Interviewer: The target is a bacterial YbjN domain-containing protein, with this sequence: MSDDITVEVFRESAPAGLRWLVERGFSRARDLEKETPTMGTLVYRGKNVAFEFSFDARDQCIDAEVIKVERGSLRRNWDGGYSKDIYTHLVAAEGYRGSPMGSLSVHEFESKLDKAIAGWSSLLETAGSKLLSDSSESLG

The starting minibinder is: MSKKEKLAIAITKAVDSKDIKKLKEFYDSIKDDEIRYFIGEVIKALKGESSVPGMSDEEIVKKLKRLVYKAIYRQ

Computed backbone of the complex, before any changes:
Amino acid sequence: MSDDITVEVFRESAPAGLRWLVERGFSRARDLEKETPTMGTLVYRGKNVAFEFSFDARDQCIDAEVIKVERGSLRRNWDGGYSKDIYTHLVAAEGYRGSPMGSLSVHEFESKLDKAIAGWSSLLETAGSKLLSDSSESLG
Amino acid sequence: MSKKEKLAIAITKAVDSKDIKKLKEFYDSIKDDEIRYFIGEVIKALKGESSVPGMSDEEIVKKLKRLVYKAIYRQ
Repeated sequence: MSDDITVEVFRESAPAGLRWLVERGFSRARDLEKETPTMGTLVYRGKNVAFEFSFDARDQCIDAEVIKVERGSLRRNWDGGYSKDIYTHLVAAEGYRGSPMGSLSVHEFESKLDKAIAGWSSLLETAGSKLLSDSSESLG
Repeated sequence: MSKKEKLAIAITKAVDSKDIKKLKEFYDSIKDDEIRYFIGEVIKALKGESSVPGMSDEEIVKKLKRLVYKAIYRQ
């Protein structure tokens, strides 16, 4: 309980492990990020694809979603677009059968936060090439 | 309270009470494919039959609750 990561720590620390997405052309979209006492998000937006990383302080976990972008706007399932957990998308839409953490093996990490971010990054680097191409066909 | 908020609260309540009948009703009516998928997996988990790779039954339940909560929050 006292060792739990807060939303503030997530928002301050997680971007360092996601800088590689910015280098790949997915700009951080701070105006689309949300924060409550129990949840915080980071959004990295491309031309056709965005990635959203959501920390839940109650569950102490990071979810990552891929979201359709249309003309600069996020178009989620509820908006008639597309949004899905990245791992679920890779399995269901692309036939991925590997680890949820991609090629990442268990190693020393400074924190659970660092490990979770490294896991999502590894999954994308291992199996996410179609998503990372940010093309009009990246989501199918 | 919006329709999305009312629906999200009702789904969460059905999950918490393990109300499979109500969850099946939501499964048949919800239009969000990911939320519908996880409602189905929660129903299976409550029956001991879930099959989401890399996720325990507890994780599946928590995932649905997080998805529904985020839907309220994101508008």

Designer: None of these binders has been made or tested, so every structure and outcome is a prediction.

Interviewer: The binder's R74, in helix 4, forms salt bridges with target E52 and E65 but lies against the positive R76. Suppose R74Y were introduced. What would happen to binding?

Designer: It would likely improve, and this design becomes the reference. The tyrosine rests against target K34 and R76 and hydrogen-bonds to E52, while binder K70 trades its bridge to D63 for one to E52. An uncharged ring probably suits those positive neighbours better than arginine does.

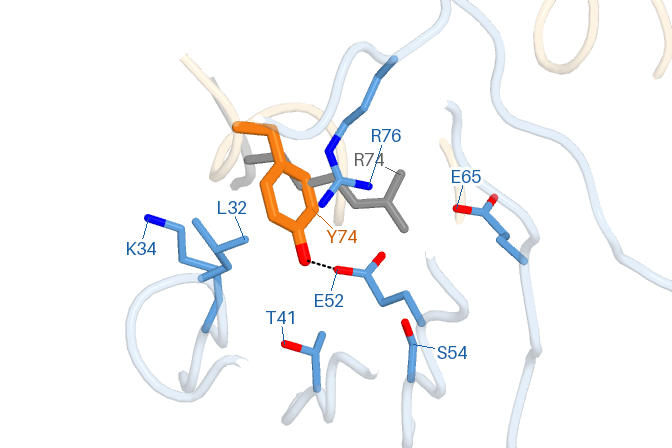
R74Y near target K34, E52 and R76, with the old side chain gray, the new one orange and target residues blue. In every panel, a dashed line is a polar contact in that particular model; the text counts only contacts that most of the models share.

Interviewer: Binder K63, also in helix 4, bridges target D63 and D85. Does K63N do anything to binding?

Designer: Yes, it is predicted to weaken it greatly, and no reliable complex emerges. Asparagine is short and neutral, so presumably it cannot hold those aspartates.

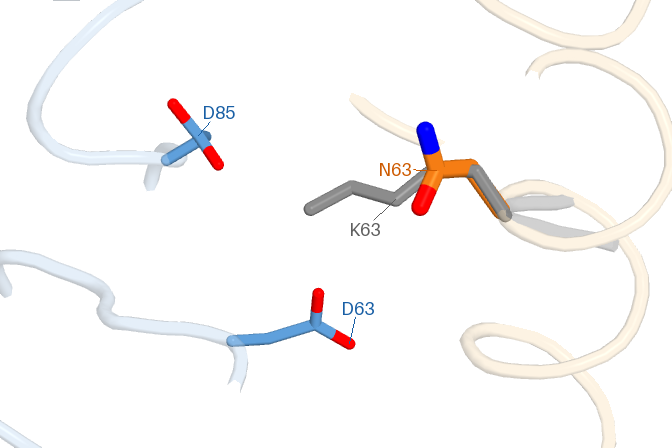
K63N beside target D63 and D85.

Interviewer: Take K4T, D33E, I35K and K62Y together. The binder's K4 in helix 1 and I35 in helix 3 touch target W78, its D33 grazes N77, and its K62 meets D59. Is this set deleterious?

Designer: Yes, severely so in the prediction, which finds no dependable placement. Disturbing the contacts around W78 could matter, but no single replacement can be blamed.

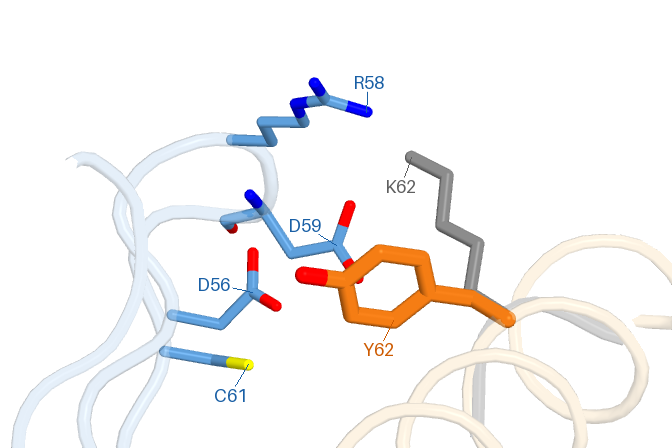
K62Y near target D56, R58, D59 and C61.

Interviewer: In helix 4, binder K70 bridges target E52 and E65, hydrogen-bonds to S54 and lies near M39 and R76. Is the binder worse than the reference after K70H?

Designer: Yes, it is expected to bind far worse, with its docking left uncertain. Histidine is shorter and mostly uncharged, so it probably cannot span the glutamates.

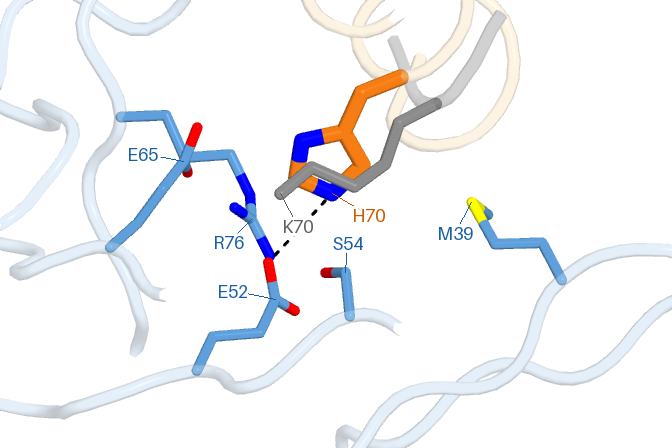
K70H among target M39, E52, S54, E65 and R76.

Interviewer: Binder R66, in helix 4, lies against target D56 and C61 and bridges D59 and D63, while binder D33 just brushes N77. Suppose D33E and R66E were introduced together?

Designer: Binding would probably weaken sharply, and there is no trustworthy pose. A glutamate facing aspartates is the natural suspect, although this pair doesn't isolate it.

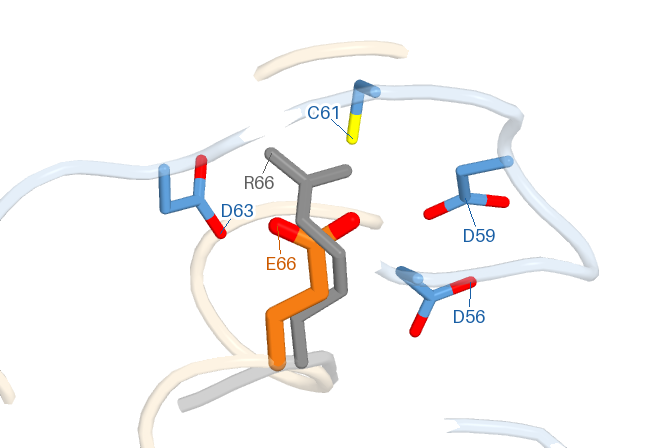
R66E beside target D56, D59, C61 and D63.

Interviewer: The binder's L67, in helix 4, hardly reaches target E65. Does L67E do anything at all?

Designer: Yes, predicted binding falls steeply, with no convincing arrangement of the chains. That slight contact explains little, but the new charge may repel E65, or the binder may need leucine for its own packing.

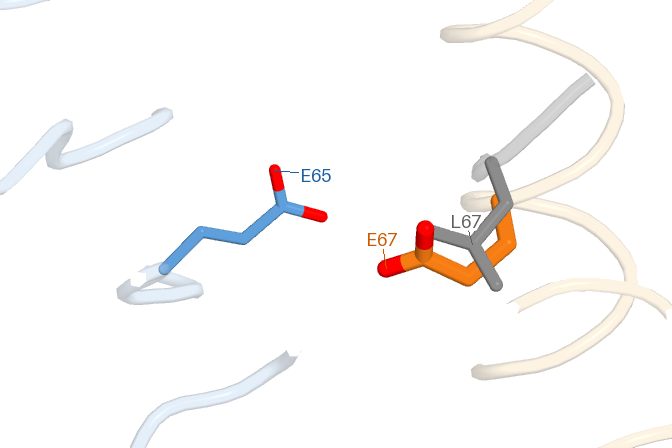
L67E near target E65.

Interviewer: The binder's loop residue D32 touches and hydrogen-bonds to target N77 and W78. Is D32H deleterious?

Designer: No, it is predicted to be neutral, and the reference stays. Histidine still touches both and keeps the bond to W78, though binder I35 loses that tryptophan. A negative charge seems unnecessary here.

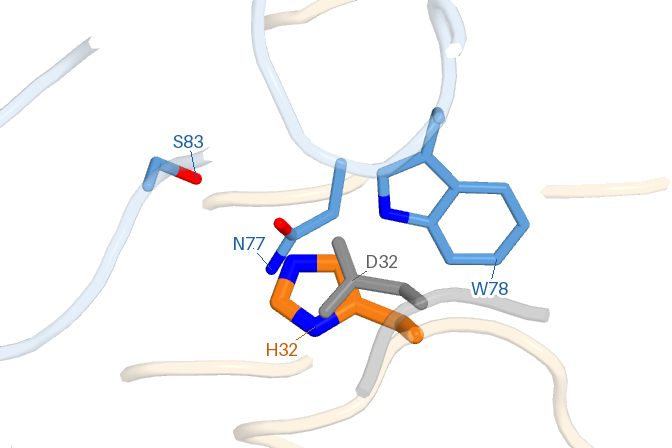
D32H near target N77, W78 and S83.

Interviewer: Return to binder R66 and its bridges to target D59 and D63. Is the binder worse than the reference with R66D alone?

Designer: Yes, far worse by prediction, and it finds no settled position. This time the effect belongs to position 66, where the reversed charge probably turns attraction into repulsion.

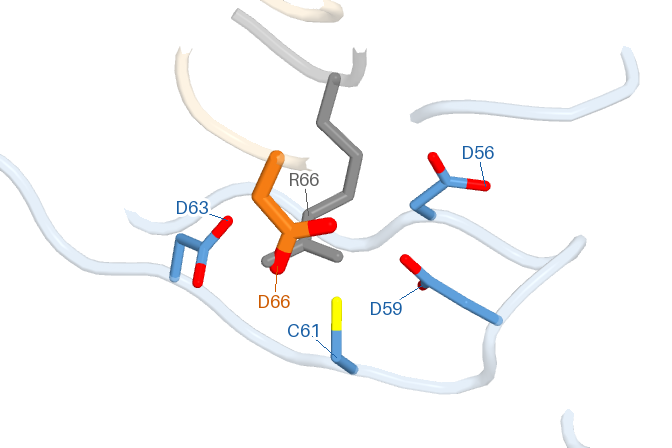
R66D beside target D56, D59, C61 and D63.

Interviewer: Binder Y69, in helix 4, hydrogen-bonds to target T36 and T38 and leans on M39. What would Y69R do?

Designer: It would likely improve binding, and it becomes the reference. The arginine bridges target D56 and D59, despite lying against R58. Binder Y37 also gains contact with target T88, and binder K63 sits closer against its aspartates, so the benefit need not come from the new charge.

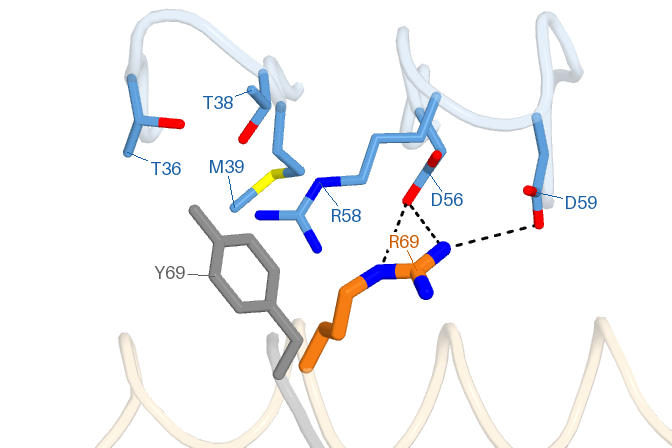
Y69R with target T36, T38, M39, D56, R58 and D59.

Interviewer: With binder R69 now bridging target D56 and D59, does R69W do anything to binding?

Designer: Not really; the prediction is about level, so we keep arginine. Tryptophan makes no lasting target contact, which suggests those bridges are dispensable. The contacts don't explain why both residues fare better than tyrosine.

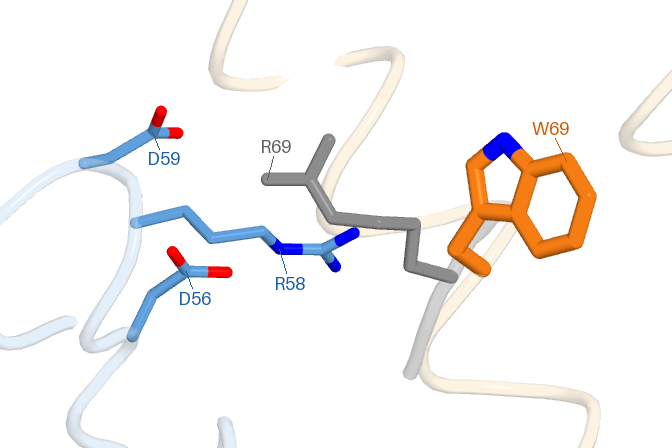
R69W near target D56, R58 and D59.

Interviewer: Binder R66 still lies along target D56 and C61 and pairs with D59 and D63. Is R66F deleterious?

Designer: Yes, heavily, according to the prediction, which yields no credible complex. Phenylalanine adds no negative charge, so avoiding repulsion is evidently not enough. This pocket appears to need the salt bridges.

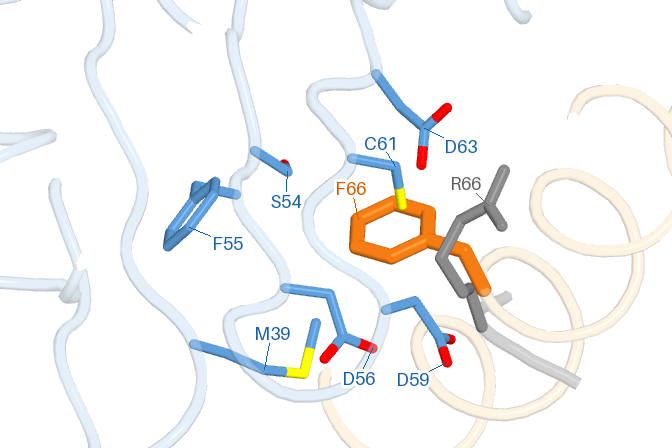
R66F among target M39, D56, D59, C61 and D63.

Interviewer: Binder L67 only skims target E65. Is the binder worse than the reference after L67Y?

Designer: Yes, it is expected to bind worse. The tyrosine touches target E65 and hydrogen-bonds to D85, but binder K63 fits less closely against D63. The ring may crowd that lysine; added contacts need not mean a better interface.

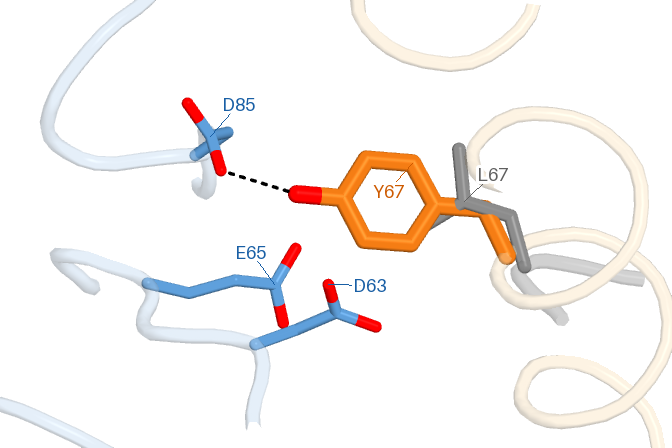
L67Y near target D63, E65 and D85.

Interviewer: The binder's loop residue M55 has no stable target contact, and its Y73 in helix 4 touches T36 and M39. Suppose M55Y and Y73L were introduced together?

Designer: Binding would likely improve, and both enter the reference. Y55 hydrogen-bonds to target D85 and nestles against Y87 and P100, while L73 meets K34 and M39. Binder V52 also gains target Y87, and binder F38 gains D85. Engaging the loop is a plausible reason, but the credit can't be divided.

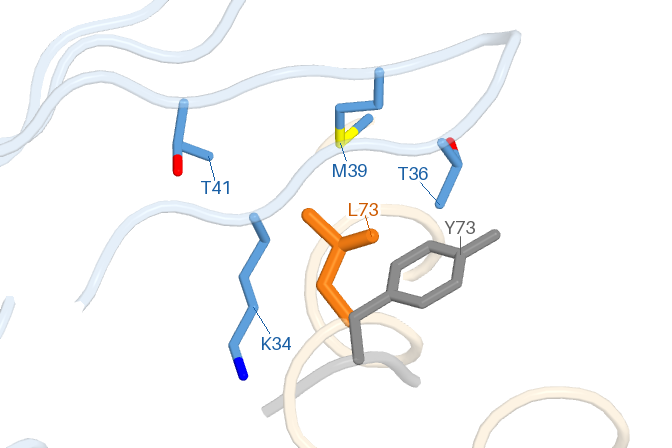
Y73L near target K34, T36, M39 and T41.

Interviewer: Binder F38, in helix 3, now touches target D85, and binder K63 bridges D63 and D85. Does F38V with K63M do anything?

Designer: Yes, it weakens predicted binding greatly. The binder docks differently, with M63 against target M101 and V38 scarcely reaching Y87. Losing the lysine's charge would fit the K63N result, though the smaller valine may contribute.

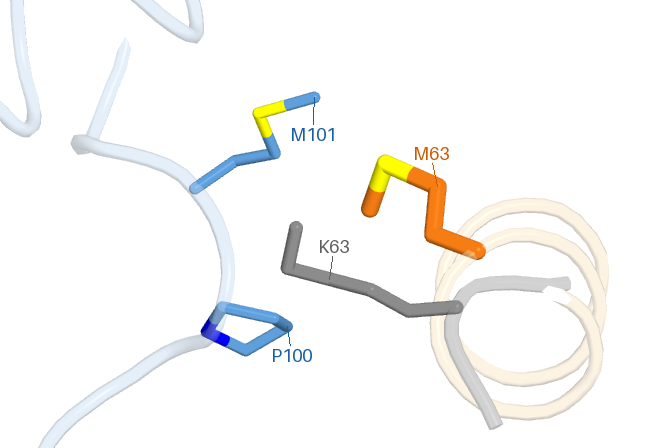
K63M with target P100 and M101.

Interviewer: The binder's E34, in helix 3, touches target K84 and hydrogen-bonds to the backbone of D85, with the negative E65 close by. Is E34G deleterious?

Designer: No, it is predicted to be advantageous, and it joins the reference. Glycine only brushes target W78, while binder Y55 settles against D85. Removing an acid from beside an acidic surface probably outweighs the lost contacts and glycine's usual cost in a helix.

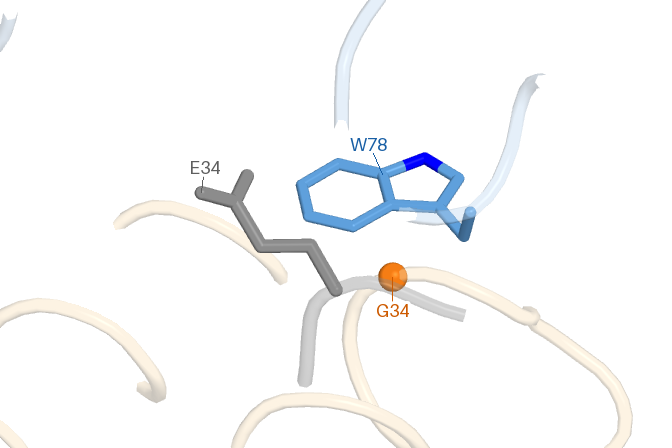
E34G near target W78.

Interviewer: Consider D33W, F38Y, R69L and Y74F. Binder D33 and F38 touch target W78, R69 bridges D56 near R58, and Y74 touches K34 and hydrogen-bonds to E52. Is this design worse than the reference?

Designer: No, it is expected to bind better, and all four are carried forward. W33 and Y38 remain against target W78, and L69 rests on M39. F74 contacts K34, E35, T36, M39 and T41, with a backbone hydrogen bond to K34. Broader nonpolar contact may be the reason, though no replacement is isolated.

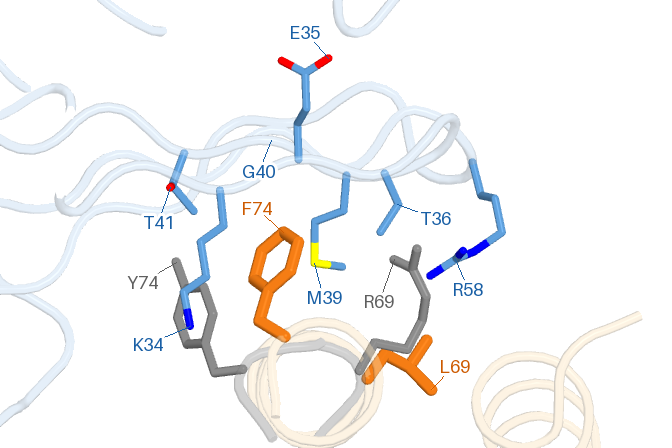
Y74F and R69L near target K34, T36, M39, T41 and R58.

Interviewer: Binder Y55 hydrogen-bonds to target D85 and lies against Y87 and P100. What would Y55R do?

Designer: It would probably weaken binding greatly, so tyrosine stays. The binder shifts, and the arginine makes only glancing contact with target D85, Y87 and W120. Binder W33 loses W78, and binder Y37 loses N77. This site seems to want a fitted ring more than a countercharge for D85.

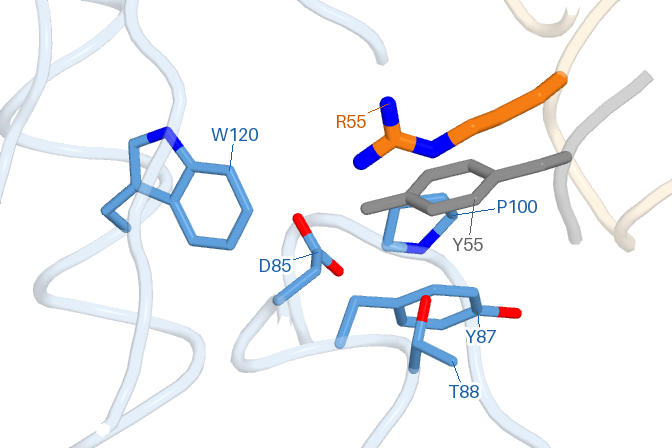
Y55R among target D85, Y87, T88, P100 and W120.

Interviewer: Which design is best overall?

Designer: The one carrying D33W, E34G, F38Y, M55Y, Y69L, Y73L and R74F. It is predicted to bind far better than the start, with a confidently modelled interface.

Its sequence is: MSKKEKLAIAITKAVDSKDIKKLKEFYDSIKDWGIRYYIGEVIKALKGESSVPGYSDEEIVKKLKRLVLKAILFQ

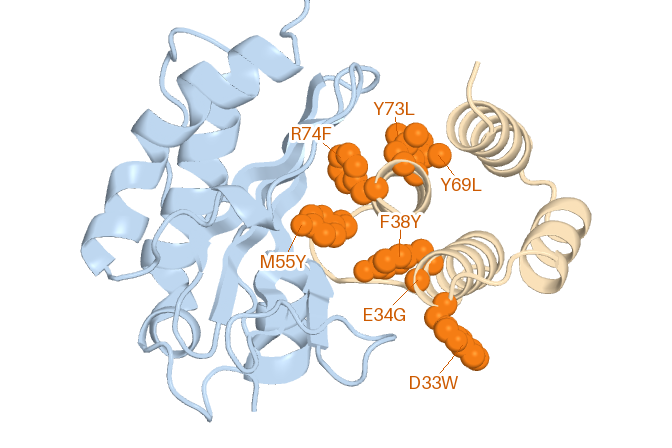
The whole final complex, with the target pale blue, the binder pale orange and side chains that differ from the start as orange spheres.

Interviewer: What does this target want from a binder?

Designer: The predictions favor long, positive side chains along helix 4: K63 for target D63 and D85, R66 for D59 and D63, and K70 for E52 and E65. Around that core they favor aromatic and nonpolar contacts. Binder W33, Y37 and Y38 surround target W78; V52, P53 and Y55 cover the patch around Y87; and L69 and F74 meet M39. Several of those arrived in groups or were never varied, so their individual worth is uncertain. Binder positions 32 and 69 look tolerant.

The predictions argue against neutralizing or reversing the core charges, placing acids at binder positions 34 or 67, enlarging L67 to tyrosine, or putting arginine at 55 or 74.